# A minibinder against an archaeal Mut7-C RNAse domain-containing protein

The target was a Mut7-C RNAse domain-containing protein from Archaea.

Target sequence: MKFLCDQMLGTLAKWMRIYGLDTFFAEGEIDDSKLIDICNKENRVMVTRDKNLISRAKRENIETIEIKTTDIDEQIMKVIKGIKIESKLILSRCILCNSLVEEVKKEKIKGKIPKKSYENNKEFWYCKKCDKIYWKGSHFENMIDKINQIKKSIEAS

Starting binder sequence: QMTRLEVMRETLKEAKAFLKEMKEEEASKNDEDFDEDNAFFQAQMFVKEQIEKYEKEQEEKKQ

Folding the sequences together gives this model.
Amino acid sequence: MKFLCDQMLGTLAKWMRIYGLDTFFAEGEIDDSKLIDICNKENRVMVTRDKNLISRAKRENIETIEIKTTDIDEQIMKVIKGIKIESKLILSRCILCNSLVEEVKKEKIKGKIPKKSYENNKEFWYCKKCDKIYWKGSHFENMIDKINQIKKSIEAS
Amino acid sequence: QMTRLEVMRETLKEAKAFLKEMKEEEASKNDEDFDEDNAFFQAQMFVKEQIEKYEKEQEEKKQ
């Protein structure tokens, strides 16, 4: 299932990509007719707060999700409530551009990122469109350990 | 026991708290290697691991 977020939903689009959803974000001044055309051509669900755009999309037989709140948590939950989120799809989408990301070997990226980040990490991911390399970092491992300890303490109570 | 939606809501809260902590720690340390886009990627990794844990727990219950 593929999605389109209009210009008002940039933060939501980023989070949808974090959950592994193919999400087009309407950057800049793109008119409503173009948004509808993209949804038709690419089979995307229209995600918007604009009731007029919802009505037009429905007349074109485009699936819609109407966002009625400004609370980002409620927006995210509304989208993912009706969708099976699978861990295997997470990390498939670049949060910046929606392109697929790929794991890359450490030796292939030597000299392309800061020396400290290269030396302190073992796994790397690459977005070809953005030409950007991603990695876990030391804070990630510490946070995972902390969360796991908290969960053990709660379960033991 | 937590339902699927409760796990997703808690994971979202934890991911947002993770991002906030990363940004605050970077500001206090003036870390030259900090990359906000990479912080979002780390949040994505965190979300993946939490959902994998939930999926594994559900599979174990079926056995």

The structures and outcomes described here were all predicted by computation, and none was measured in an experiment.

## The second helix and the aromatic contacts

For the first design, carrying F46Y in the binder's second helix, predicted affinity held about steady. Phe46 had rested against the target's Phe140 and Ile144, whereas tyrosine kept only Ile144. The added hydroxyl brought no evident benefit on this nonpolar surface, and the starting design remained the current lead.

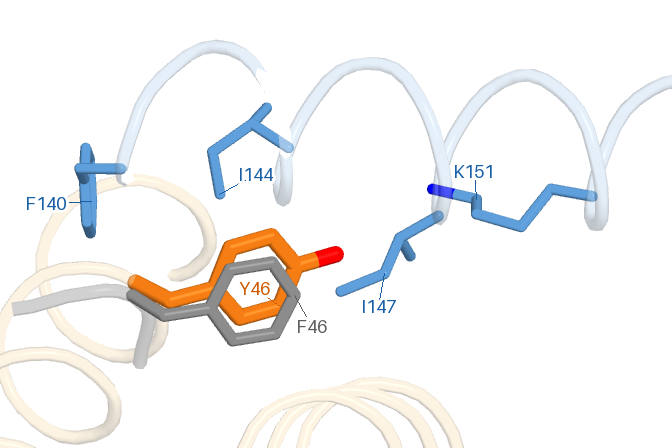
F46Y beside target Phe140, Ile144, Ile147 and Lys151, with the old side chain in gray, the new one in orange and target residues in blue. Each close-up shows one of several predicted models, with close polar atoms joined by dashes; the text follows the consensus of the predictions, so the two can differ.

With K48D, in the same helix, predicted affinity was severely compromised. Lys48 had lain along the target's Ile90 and Leu91 and hydrogen-bonded to the backbone of Ser87 and Ile90. The variant could not be placed reliably, so its contacts were unknown. Short, negatively charged aspartate probably could replace neither lysine's hydrocarbon stem nor its hydrogen-bond donor, and lysine was retained.

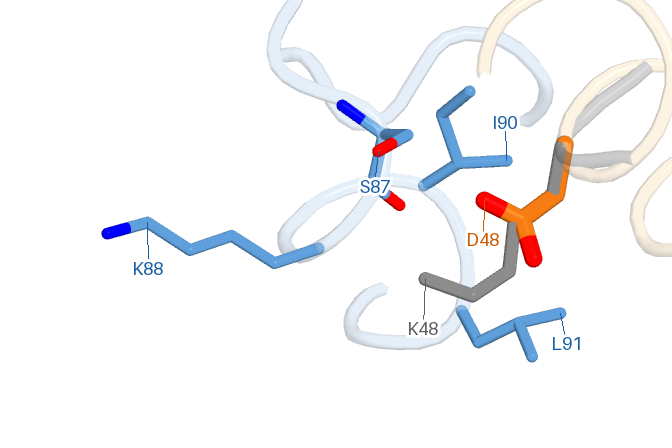
K48D with target Ser87, Lys88, Ile90 and Leu91.

F41Y, earlier in that helix, appeared detrimental to predicted binding. Phe41 had sat among the target's Leu91, Trp125, Tyr134 and Trp135. Tyrosine gained a hydrogen bond to the Leu91 backbone but lost Trp135. The bond may not have repaid the cost of burying a hydroxyl in this hydrophobic site, and the mutation was dropped.

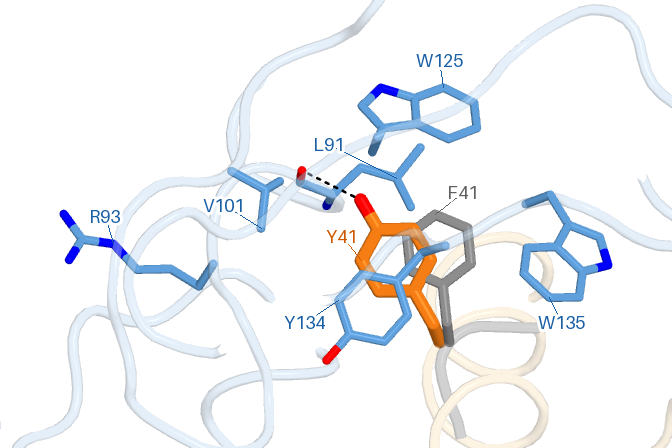
F41Y with target Leu91, Arg93, Val101, Trp125, Tyr134 and Trp135.

F18Y, in the first helix, produced no real departure from the current lead in computed affinity. The ring stayed against the target's Met143 and exchanged Phe140 for Ile147, while binder Glu49 lost its salt bridge to target Lys136. One nonpolar neighbor apparently served about as well as another, and Phe18 stayed.

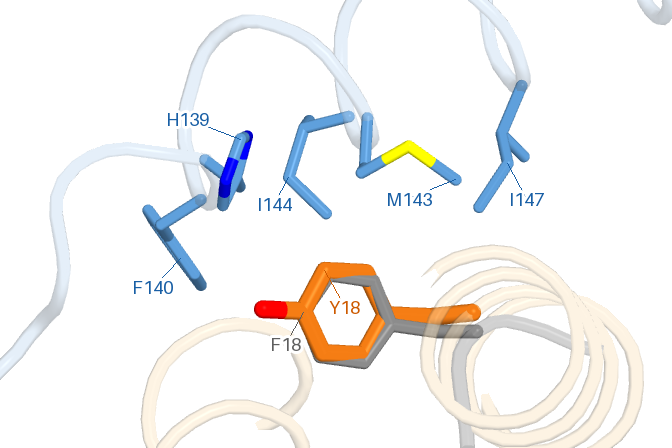
F18Y with target His139, Phe140, Met143, Ile144 and Ile147.

## The loop and nearby polar contacts

For the D33P variant, altered in the loop between the binder's helices, modelled affinity held steady. Asp33 had touched the target's Pro114, while proline found no lasting partner. That contact therefore seemed to contribute little, and the lead was unchanged.

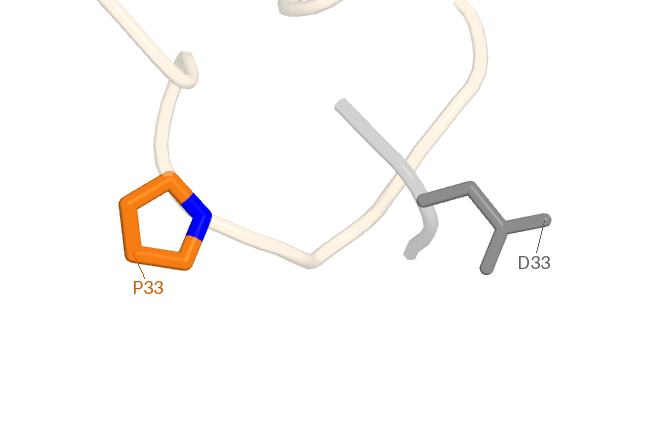
D33P, with the old binder laid onto the new pose and no target residue near enough to be drawn.

With N38Q, near the start of the second helix, predicted affinity was essentially unaltered. Asn38 had contacted the target's Trp135 and hydrogen-bonded to its backbone. The longer glutamine preserved both interactions, reached Tyr134 and bonded to the Ile133 backbone. These additions brought no clear gain, perhaps because a more flexible side chain costs more to immobilize, and the mutation was not kept.

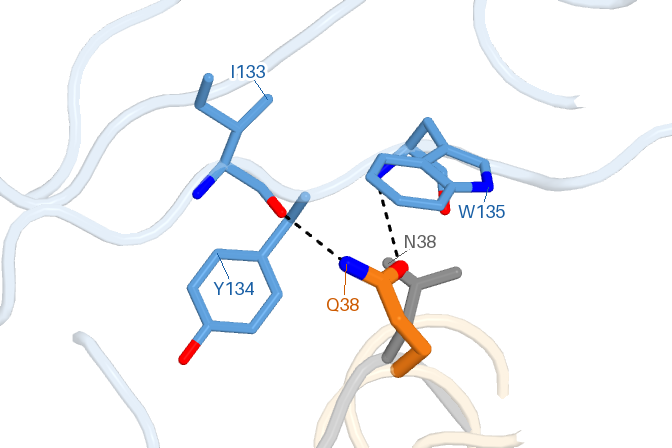
N38Q with target Ile133, Tyr134 and Trp135.

Q44M, further along the helix, appeared detrimental to modelled binding. Gln44 had fitted against the target's Ile18, Ile90 and Leu91 while hydrogen-bonding to the backbone of Arg17 and Arg93. Methionine touched Trp15, Ile18, Tyr19 and Leu91 on the target but formed neither bond. The site seemed to need a partner for its backbone groups despite its hydrophobic lining, and glutamine remained.

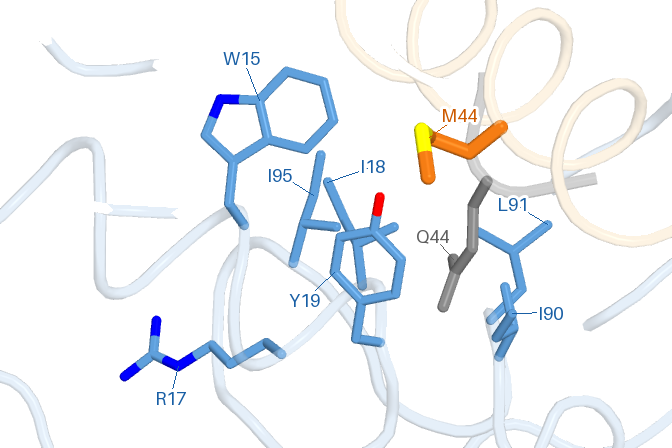
Q44M with target Trp15, Arg17, Ile18, Tyr19, Ile90, Leu91 and Ile95.

D33M, back in the loop, left predicted affinity level with the current lead. Like proline, methionine gave up the contact with target Pro114 and settled against nothing else. This again suggested a permissive position, and Asp33 stayed.

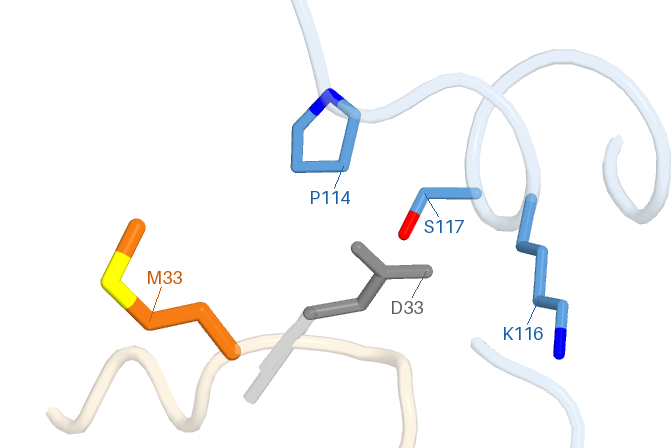
D33M with target Pro114, Lys116 and Ser117.

## The middle of the second helix

For the Q42E variant, computed affinity held about steady. Gln42 had touched the target's Lys136 and bonded to its backbone, whereas glutamate bonded to the Gly137 backbone and leaned against Phe140. Binder Asp37 also lost its salt bridge to target Lys132. The changes apparently balanced out, and the mutation was not carried forward.

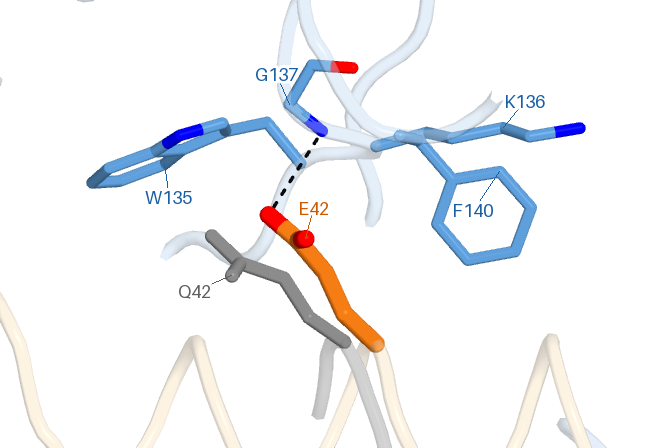
Q42E with target Trp135, Lys136, Gly137 and Phe140.

With M45F, predicted affinity was improved. Phenylalanine met the same target residues as methionine had, namely Leu91, Trp125, Lys136 and Phe140, and some interactions elsewhere disappeared, so the contacts alone did not explain the gain. A larger, more rigid ring may have filled this partly aromatic pocket more snugly. This design became the current lead.

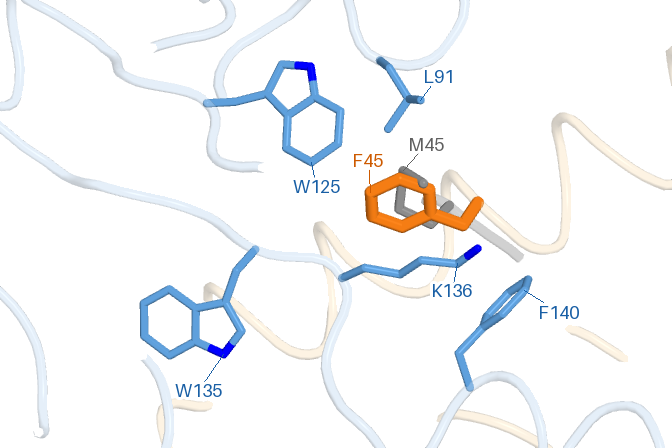
M45F with target Leu91, Trp125, Trp135, Lys136 and Phe140.

K48Y, made on that lead, appeared detrimental to predicted binding. Tyrosine lay against the target's Ser87 and Ile90, but lost lysine's contact with Leu91 and its hydrogen bond to the Ser87 backbone. Together with the aspartate result, this suggested a need for a long, flexible side chain with a positive, hydrogen-donating tip. Lys48 was kept.

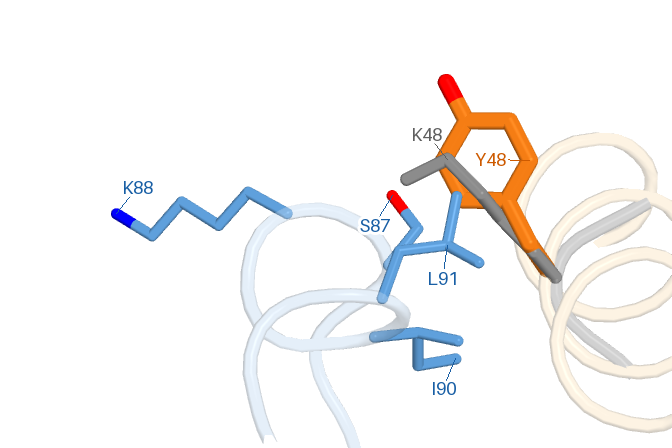
K48Y with target Ser87, Lys88, Ile90 and Leu91.

## The first helix and the amides of the second

L5Y, near the binder's amino terminus, brought a predicted improvement in affinity over the current lead. Leu5 had touched only the target's Lys81, while tyrosine spanned Met77 and Lys81. Leucine had also reached Met77 in several designs that were no better, so the broader aromatic surface may have mattered more than the extra partner. L5Y joined M45F in the lead.

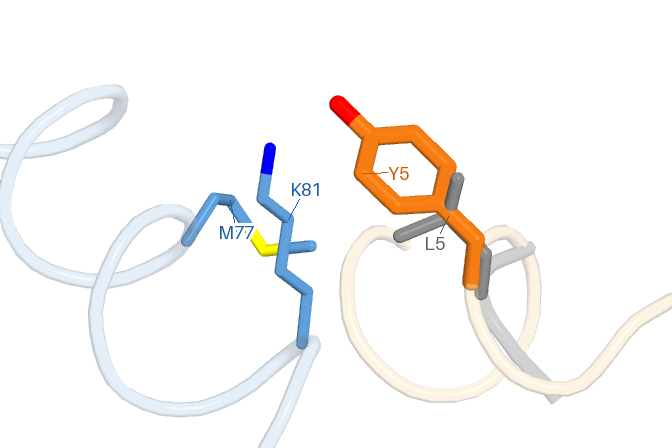
L5Y with target Met77 and Lys81.

For the Q44M variant of this new lead, predicted affinity declined. Here Gln44 had hydrogen-bonded to the backbone of the target's Leu91. Methionine again met target Trp15, Ile18, Tyr19 and Leu91 without such a bond. In both Q44M designs, binder Leu12 also lost target Asp73 and binder Ala15 lost target Trp15, so a disturbed first helix may have added to the cost. Glutamine stayed.

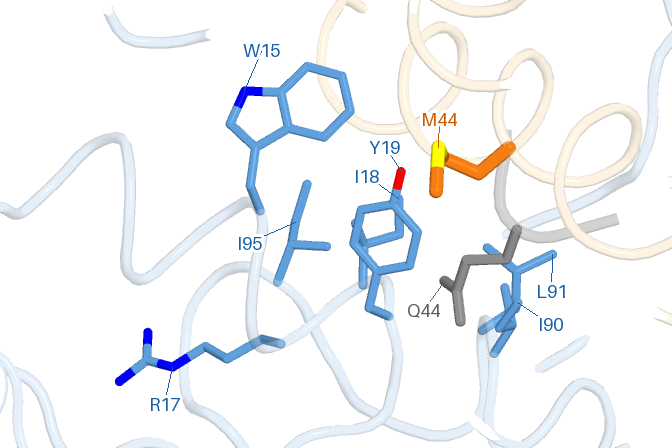
Q44M in the L5Y and M45F background, with target Trp15, Arg17, Ile18, Tyr19, Ile90, Leu91 and Ile95.

With N38Q on the same lead, modelled affinity was essentially unaltered. Asparagine already touched the target's Tyr134 and Trp135 and bonded to the Trp135 backbone. Glutamine once more added a bond to the Ile133 backbone without evident benefit, suggesting that either amide sufficed, and Asn38 was retained.

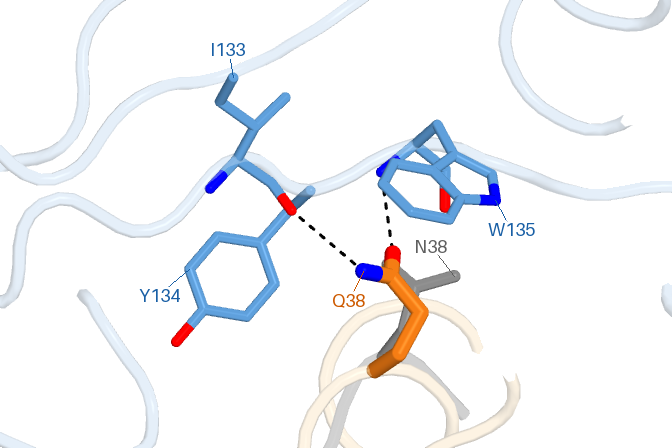
N38Q in the L5Y and M45F background, with target Ile133, Tyr134 and Trp135.

A17E, in the first helix, appeared inconsequential for predicted binding. Ala17 had made no persistent contact, and glutamate only grazed the target's Ile147 and Ile150. Its charge probably stayed in solvent at the rim of the interface, and the lead was unchanged.

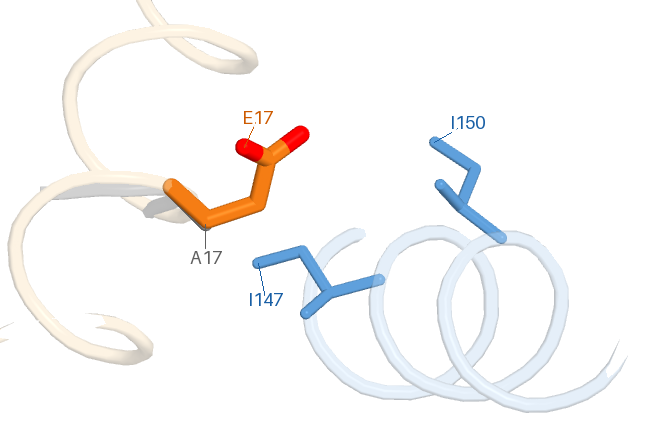
A17E with target Ile147 and Ile150.

T11S, also in the first helix, gave an improvement in computed affinity over the current lead. Thr11 had merely brushed the target's Tyr19, whereas serine hydrogen-bonded to it. Tyr19 also gained a bond to the backbone of binder Leu12 and a contact with binder Ile51. Removing threonine's methyl group may have let both helices settle around this tyrosine, and the mutation was kept.

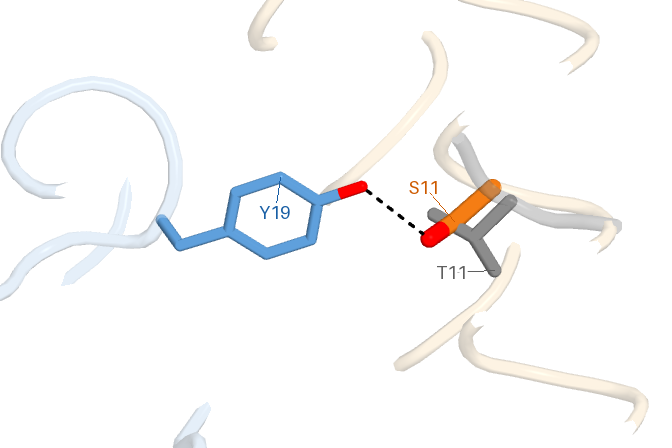
T11S with target Tyr19.

## The interface as a whole

The best design combined L5Y, T11S and M45F. It was predicted to bind far better than the starting design, and its interface was modelled with confidence.

Final binder sequence: QMTRYEVMRESLKEAKAFLKEMKEEEASKNDEDFDEDNAFFQAQFFVKEQIEKYEKEQEEKKQ

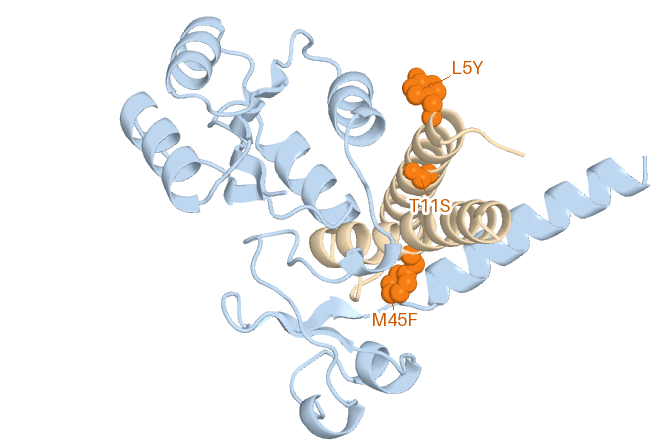
The final complex, with the target in pale blue, the binder in pale orange and the side chains changed by L5Y, T11S and M45F as orange spheres.

Against this target, the predictions favored a second helix that combined hydrophobic filling with backbone recognition. Phenylalanines at binder positions 41 and 45 suited the pocket around target Leu91 and Trp125. Beside them, binder Gln44 and Lys48 laid their stems along target Ile90 and Leu91 and offered polar tips to the backbone. In the first helix, the predictions favored tyrosine at position 5, across target Met77 and Lys81, and a small hydroxyl side chain at position 11, facing target Tyr19.

The substitutions tried at binder positions 17, 18, 33, 38, 42 and 46 made little predicted difference, even where they added a hydrogen bond. The changes to avoid, according to the predictions, were a hydroxyl on the ring at position 41, methionine in place of the amide at 44, and tyrosine or especially aspartate in place of the lysine at 48.